# A nanobody against an anti-sigma factor antagonist from Actinokineospora

Target sequence: MSAEPARLVVSHLAAVDGGHTVVLDGELDYQTAPDFVAVLDEIPVDDGARVDLDLAAVPFCDSAGIAALVRAYQLVNKGQGKLRVVAMDPRVRRTLELTGLAQLFTQP

Starting nanobody, numbered sequentially rather than by an antibody scheme: QVQLQESGGGLVQAGGSLRLSCVASGRTFSIDNIVWFRQAPGKERKFVAAIFDDVKFFAESVKGRFTISRDNAKNTVHLQMNSLKPEDTAVYYCHSFDFERMEPYWGKGTQVTVSS

Structure prediction before any mutation:
Amino acid sequence: MSAEPARLVVSHLAAVDGGHTVVLDGELDYQTAPDFVAVLDEIPVDDGARVDLDLAAVPFCDSAGIAALVRAYQLVNKGQGKLRVVAMDPRVRRTLELTGLAQLFTQP
Amino acid sequence: QVQLQESGGGLVQAGGSLRLSCVASGRTFSIDNIVWFRQAPGKERKFVAAIFDDVKFFAESVKGRFTISRDNAKNTVHLQMNSLKPEDTAVYYCHSFDFERMEPYWGKGTQVTVSS
Repeated sequence: MSAEPARLVVSHLAAVDGGHTVVLDGELDYQTAPDFVAVLDEIPVDDGARVDLDLAAVPFCDSAGIAALVRAYQLVNKGQGKLRVVAMDPRVRRTLELTGLAQLFTQP
Repeated sequence: QVQLQESGGGLVQAGGSLRLSCVASGRTFSIDNIVWFRQAPGKERKFVAAIFDDVKFFAESVKGRFTISRDNAKNTVHLQMNSLKPEDTAVYYCHSFDFERMEPYWGKGTQVTVSS
């Protein structure tokens, strides 16, 4: 049987209120992190953008995936914006908590 | 059997500087991610700064005053603390996470006291 479709699907949705939502579906790891970063690079963050990450459909995230999330945070903050993770799988939440980095991504 | 050891704490006057070090020993895994926390008496442990690969992060309360760097040859991360204030008084802990074992590691902490 052939493999499943793409291991990570990244969707960028411009919210009605002018914010941005990025939805990840699949595994966020060394092989897929570049796809996530590519989408982030296209978001206009220079004017204080609000960016919400939805990771509810991400069941696995390795160290490269965490590094990509960290880079997303830095990119948005560099533009005086705010990045937050608005949903996540419990397994990824635990990983972020154990790394000590959860505070960077939690609201408000 | 990773062990983290903080050093460089002490008593300093407000406006002064201290440089904390976190040295990893035991297993020779990379010191790629270090998070600094601090805990004042009777308060919860709070995030201060982190270095994750080459990306650096700071709590808002320390931005512009603290810097962080890694010396891979000595398996050490440094937290340079400038323009210290009495509210920076706390025990400072370094923390690292081993992604292969999914295990957190904490140092024993080093006391920083800033007098006015």

Every structure and binding effect here came from a prediction model, so each is a presumably reasonable guess and none is a measurement.

## The aromatic side chains of CDR2 and CDR3

We begin with F52Y, in the binder's CDR2. Under this substitution, the predicted interaction with the target was essentially unaffected. The phenylalanine had rested against the target's I66, A67, V70 and L101. Tyrosine kept I66 and A67 and hydrogen-bonded to the backbone of target S63, but let go of V70 and L101. Gain and loss perhaps cancelled, and the starting design remained the current lead.

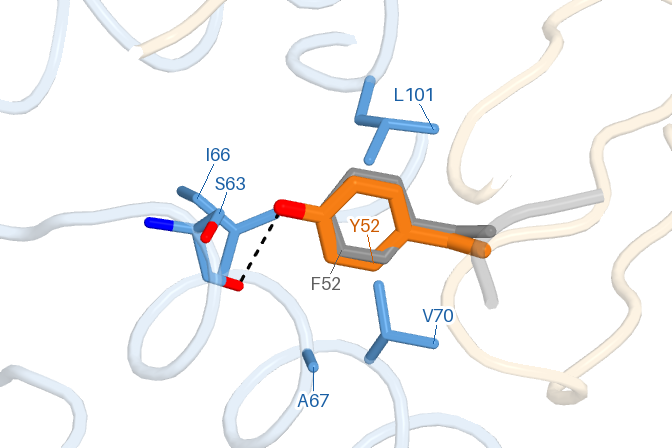
F52Y, with the old side chain in gray, the new one in orange, and target S63, I66, A67, V70 and L101 in blue. Dashes in these pictures mark polar contacts in a single prediction; a bond that most other predictions lack is treated as absent in the text.

When F97L was applied in CDR3, modelled binding strengthened greatly. Leucine touched the same target residues as phenylalanine, L98 and T99, but the whole nanobody shifted. Binder F52 reached target S63 and T99, and framework F47 reached target L101, while contacts with the target's Y73, Q74 and Q103 fell away. The smaller side chain may have allowed a closer fit. This became the current lead.

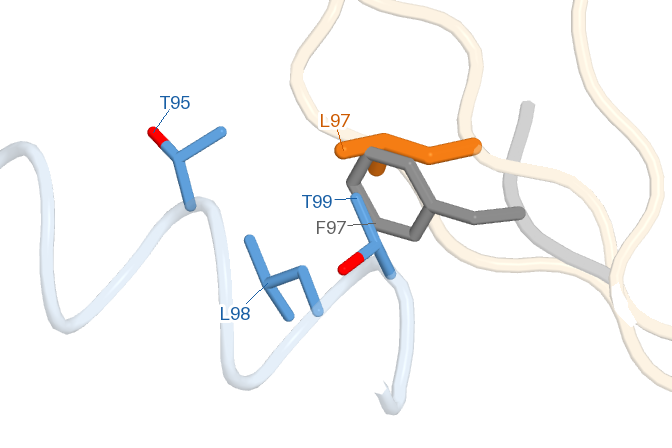
F97L beside target T95, L98 and T99.

## CDR1 and its neighbouring loops

With D32N in CDR1, predicted affinity seemed about the same as the current lead's. The aspartate had leaned on target S63 and bonded to it through its own backbone, whereas asparagine only grazed it. That contact apparently counted for little here, and D32 stayed.

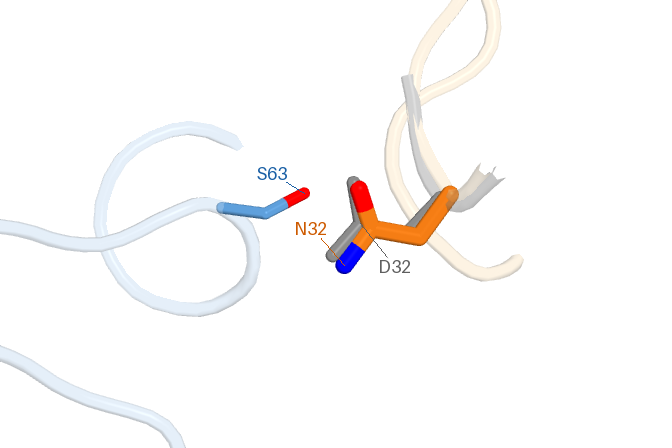
D32N beside target S63.

Engineered into the current lead, L97Y/F99Y in CDR3 loosened predicted binding severely. Binder L97 had met target L98 and T99, and binder F99 had covered target D62, S63, I66 and T95. With both tyrosines, the nanobody could not be placed reliably. Added bulk and hydroxyl groups may have been hard to bury, but neither substitution could be blamed alone. The pair was dropped.

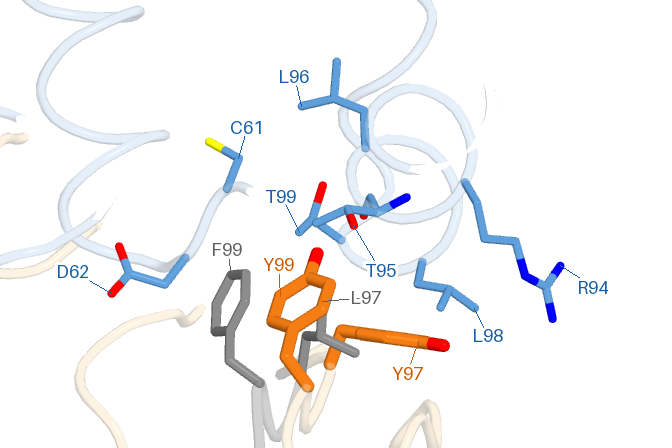
L97Y/F99Y laid onto the earlier design's pose, near target D62, R94, T95, L98 and T99.

N33M/F99W in the binder was expected to lower affinity. Methionine reached target T99, where asparagine had only brushed target S63. Tryptophan kept the phenylalanine's partners and also reached T99. Meanwhile, binder F52 and L97 both lost that threonine, so the larger newcomers may have crowded out better-fitting neighbours. Neither was kept.

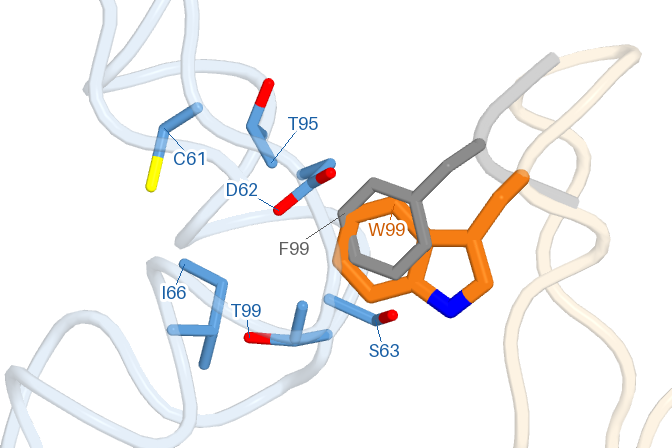
F99W among target D62, S63, I66, T95 and T99.

Once T28S/K56T was introduced, in CDR1 and CDR2, binding was expected to increase relative to the current lead. Position 28 had no lasting target contact in either form, and position 56 kept its backbone hydrogen bond to target Q74. Elsewhere, binder D53 gained contact with target S63, including a backbone hydrogen bond, while binder V55 left target R71. The benefit may therefore have been indirect, and could not be assigned to either substitution. Both were carried forward.

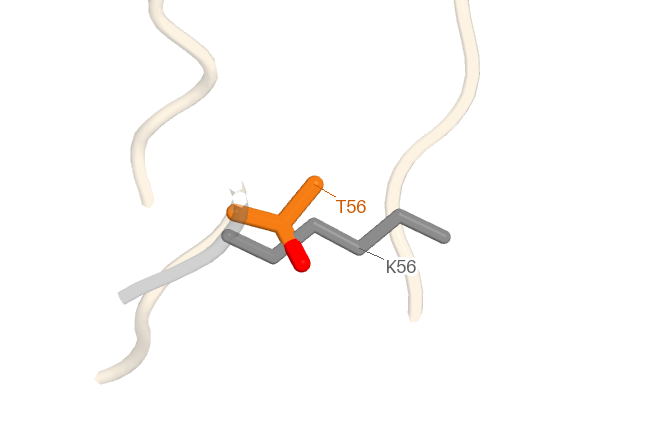
K56T, with no target residue near enough to be drawn.

## Around the target's L98, T99 and L101

Under P104W, at the end of CDR3, the predicted interaction was strongly disfavoured. Proline had sat against target L98, but with tryptophan no dependable binding arrangement emerged. The large indole may not have fitted this edge of the interface. The current lead stood.

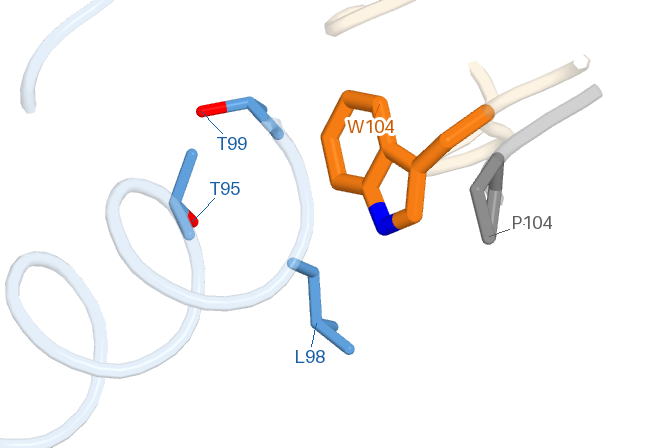
P104W near target T95, L98 and T99.

When F52G was applied, modelled binding weakened drastically. The binder's ring had spanned target S63, I66, A67, T99 and L101, and without it the model settled on no convincing complex. Glycine presumably left a cavity in the middle of the interface, and may also have made CDR2 more flexible. F52 was retained.

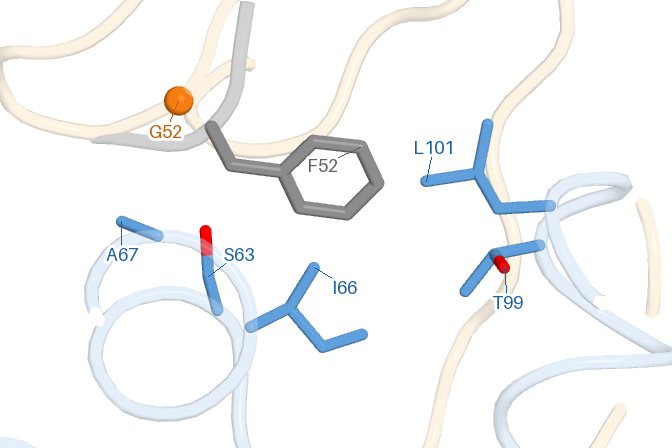
F52G laid onto the earlier design's pose, facing target S63, I66, A67, T99 and L101.

For N33D/F52Y, predicted affinity appeared far below the current lead's. Position 33 still only skimmed target S63. Tyrosine kept target I66, A67 and L101, lost S63 and hydrogen-bonded to the backbone of T99. Binder D32 and D53 each lost a hydrogen bond to target S63.

You will recall that F52Y alone had been neutral, which casts suspicion on an extra negative charge near those two aspartates. That earlier step preceded the shift in pose, however, so the tyrosine could not be cleared. The pair was set aside.

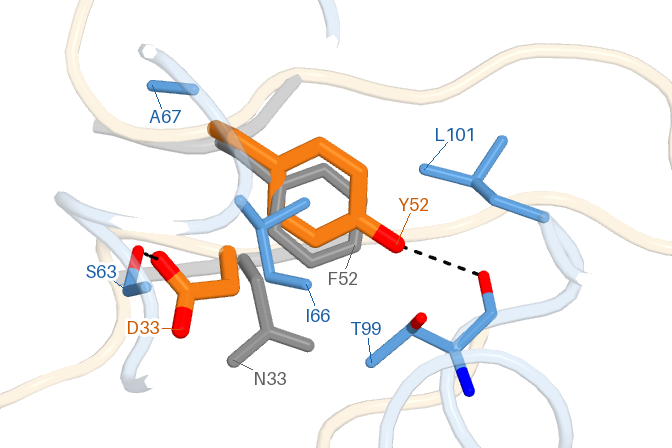
N33D/F52Y with target S63, I66, A67, T99 and L101.

Built into the current lead, L97M loosened predicted binding sharply. Leucine by now touched target T95, L98 and T99, and methionine held on to only the last two. Binder D32 and D53 also lost some of their hold on target S63. Since both side chains are hydrophobic, leucine's compact, branched shape was probably what mattered, and it stayed.

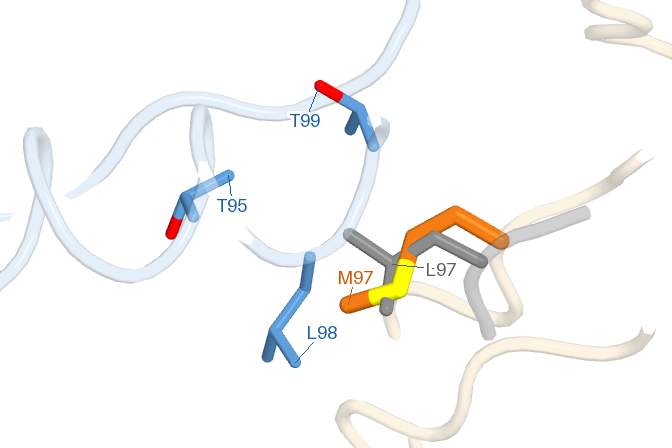
L97M beside target T95, L98 and T99.

P104E in the binder was expected to raise affinity greatly. Glutamate lay against target L98, as proline had, and framework F47 gained contact with target G100. These contacts did not explain so large an effect. A flexible chain may suit this edge better than a proline ring or a bulky indole, and the target carries arginines nearby, though no salt bridge from E104 was seen. The variant became the current lead.

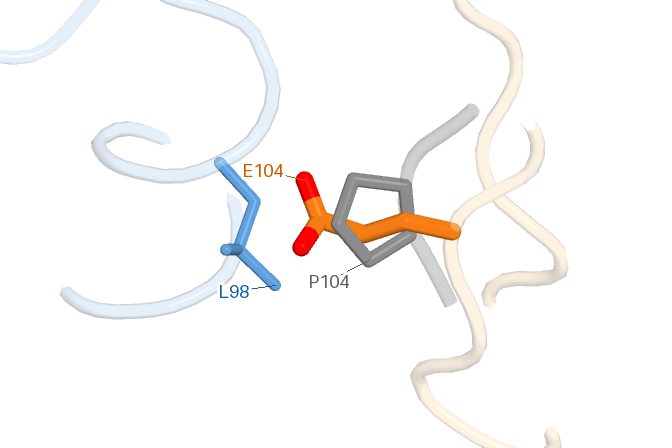
P104E beside target L98.

Once F57M/H95I was introduced, in CDR2 and CDR3, binding was expected to fall far below that of the current lead. Binder F57 had covered target V70, L101 and L104, while binder H95 had made only glancing contact with target L98. The variant gave no trustworthy complex, so this step could not show which substitution was responsible. It was discarded.

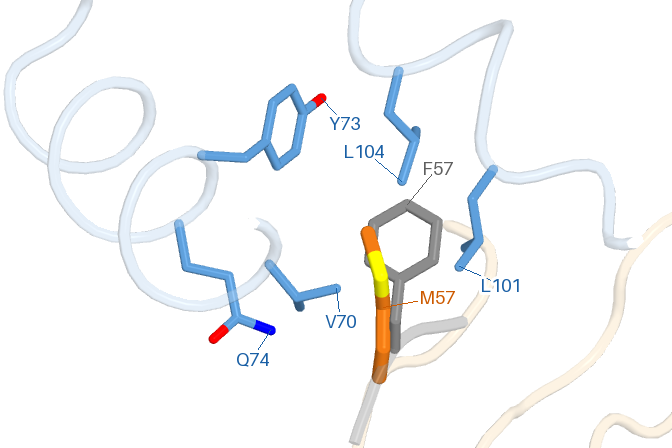
F57M near target V70, Y73, Q74, L101 and L104.

Under L97N, the predicted interaction was heavily disfavoured. Asparagine scarcely reached target L98 and T99, where leucine had nestled against both of them and T95. Binder M102 also lost target T95, and binder F99 lost target F60. Asparagine is close to leucine in size, so this spot seemed to need a nonpolar surface as well as the shape. L97 remained.

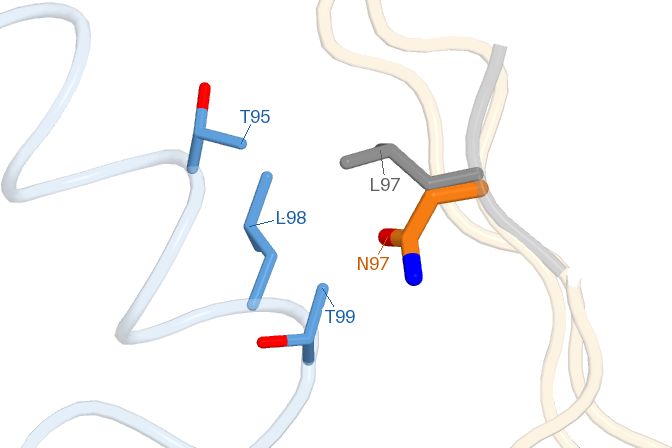
L97N facing target T95, L98 and T99.

## CDR2 and the hydrophobic face around the target's V70

When F57M was applied alone, modelled binding persisted essentially unchanged. Methionine kept target V70 and L104 and traded L101 for Y73, so an aromatic ring seemed dispensable here. This pointed to H95I, alone or in combination, as the source of the earlier pair's loss. The current lead kept F57.

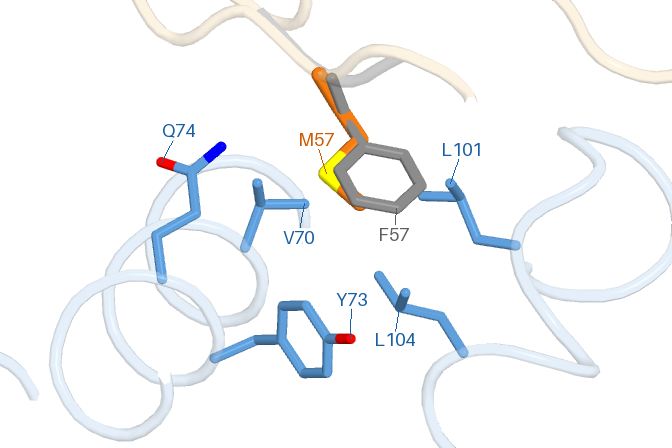
F57M among target V70, Y73, Q74, L101 and L104.

With F57D, predicted affinity seemed far lower than the current lead's. Of the phenylalanine's target partners, V70, L101 and L104, aspartate retained only L104. A short, charged side chain presumably could not cover this oily patch and was costly to pull away from water. It was not kept.

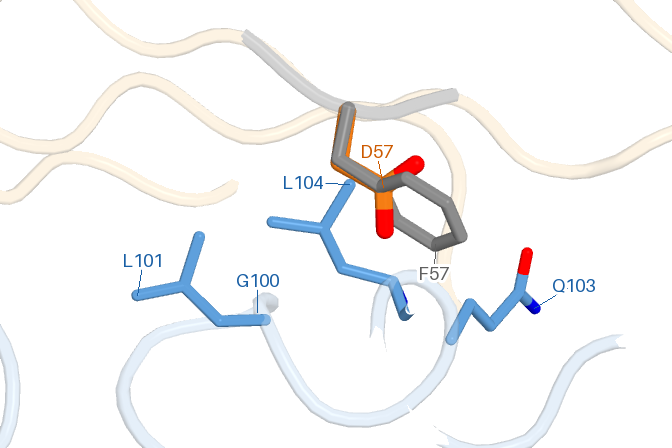
F57D, with the old binder laid onto the new pose, near target G100, L101, Q103 and L104.

Engineered into the current lead, F57Y preserved predicted binding. Tyrosine met target V70, L101 and L104 just as phenylalanine had, suggesting that the ring did the work and there was room for a hydroxyl. With nothing gained, F57 stayed.

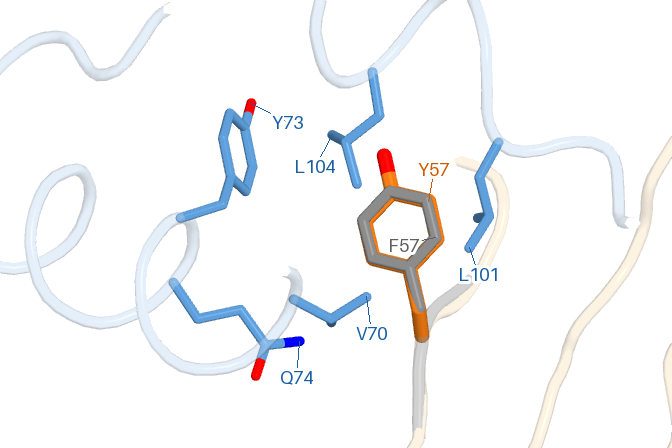
F57Y among target V70, Y73, Q74, L101 and L104.

T56N in the binder was expected to leave affinity intact. The hydrogen bond to target Q74 came from the binder's backbone, which probably explains why it survived with lysine, threonine and asparagine alike. The current lead was unchanged.

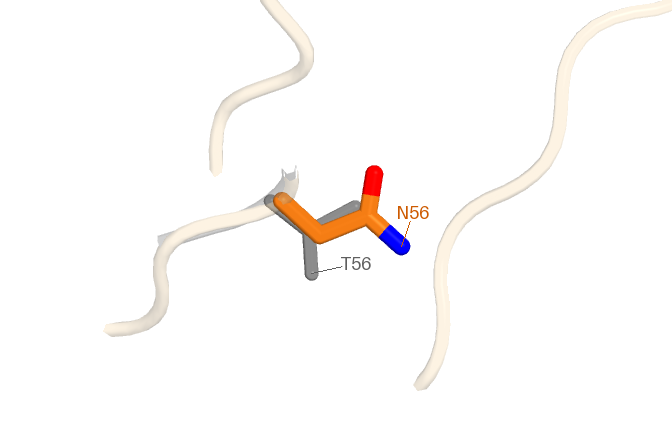
T56N, with no target residue within drawing range.

Once F52L was introduced, binding was expected to decrease relative to the current lead. Leucine still touched target I66 and A67 but no longer reached T99 or L101, and binder D53 lost its backbone hydrogen bond to target S63. Hydrophobicity alone was apparently insufficient without a ring's breadth to bridge the two target helices. F52 was kept.

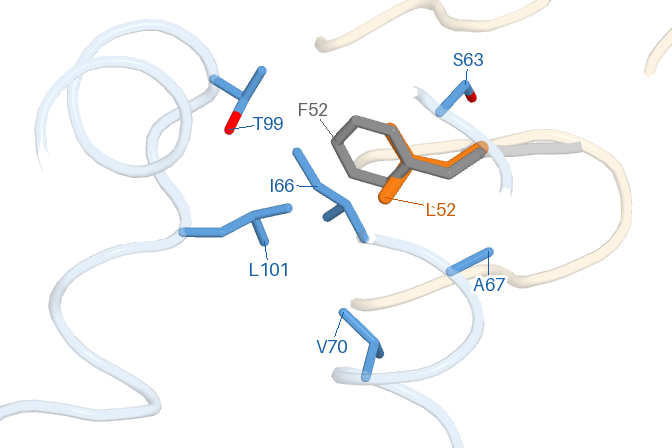
F52L facing target S63, I66, A67, V70, T99 and L101.

## The whole interface

The best design overall carried T28S/K56T/F97L/P104E. It was predicted to bind far better than the starting nanobody, with a confidently modelled interface.

Final sequence: QVQLQESGGGLVQAGGSLRLSCVASGRSFSIDNIVWFRQAPGKERKFVAAIFDDVTFFAESVKGRFTISRDNAKNTVHLQMNSLKPEDTAVYYCHSLDFERMEEYWGKGTQVTVSS

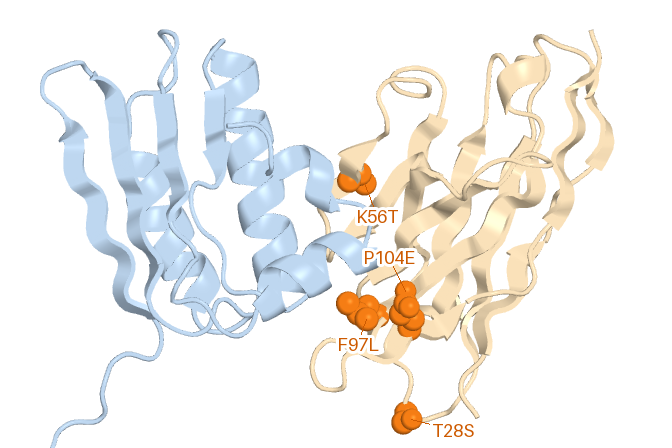
The final complex, with the target in pale blue, the binder in pale orange and the side chains that differ from the start as orange spheres.

So what did this target want? The predictions favoured a closely fitted hydrophobic core on the binder. Position 97 did best as leucine, against target T95, L98 and T99, while aromatic, unbranched and polar alternatives fared worse. Position 52 favoured phenylalanine, bridging target I66 and A67 to T99 and L101, and smaller side chains cost predicted affinity. Position 57 accepted phenylalanine, tyrosine or methionine over target V70 and L104, but not aspartate. Binder F99 covered the region from target F60 to I66, along with T95, and framework F37 and F47 met target G100.

Around that core, the predictions favoured glutamate at binder position 104, beside target L98, and designs that kept binder D53 hydrogen-bonded to target S63. Position 56 held target Q74 through its backbone and took threonine or asparagine equally well. Tryptophan at binder 104 was something to avoid. So, more tentatively, were larger rings at 99, methionine or aspartate at 33 and isoleucine at 95, each of which was seen only alongside another substitution.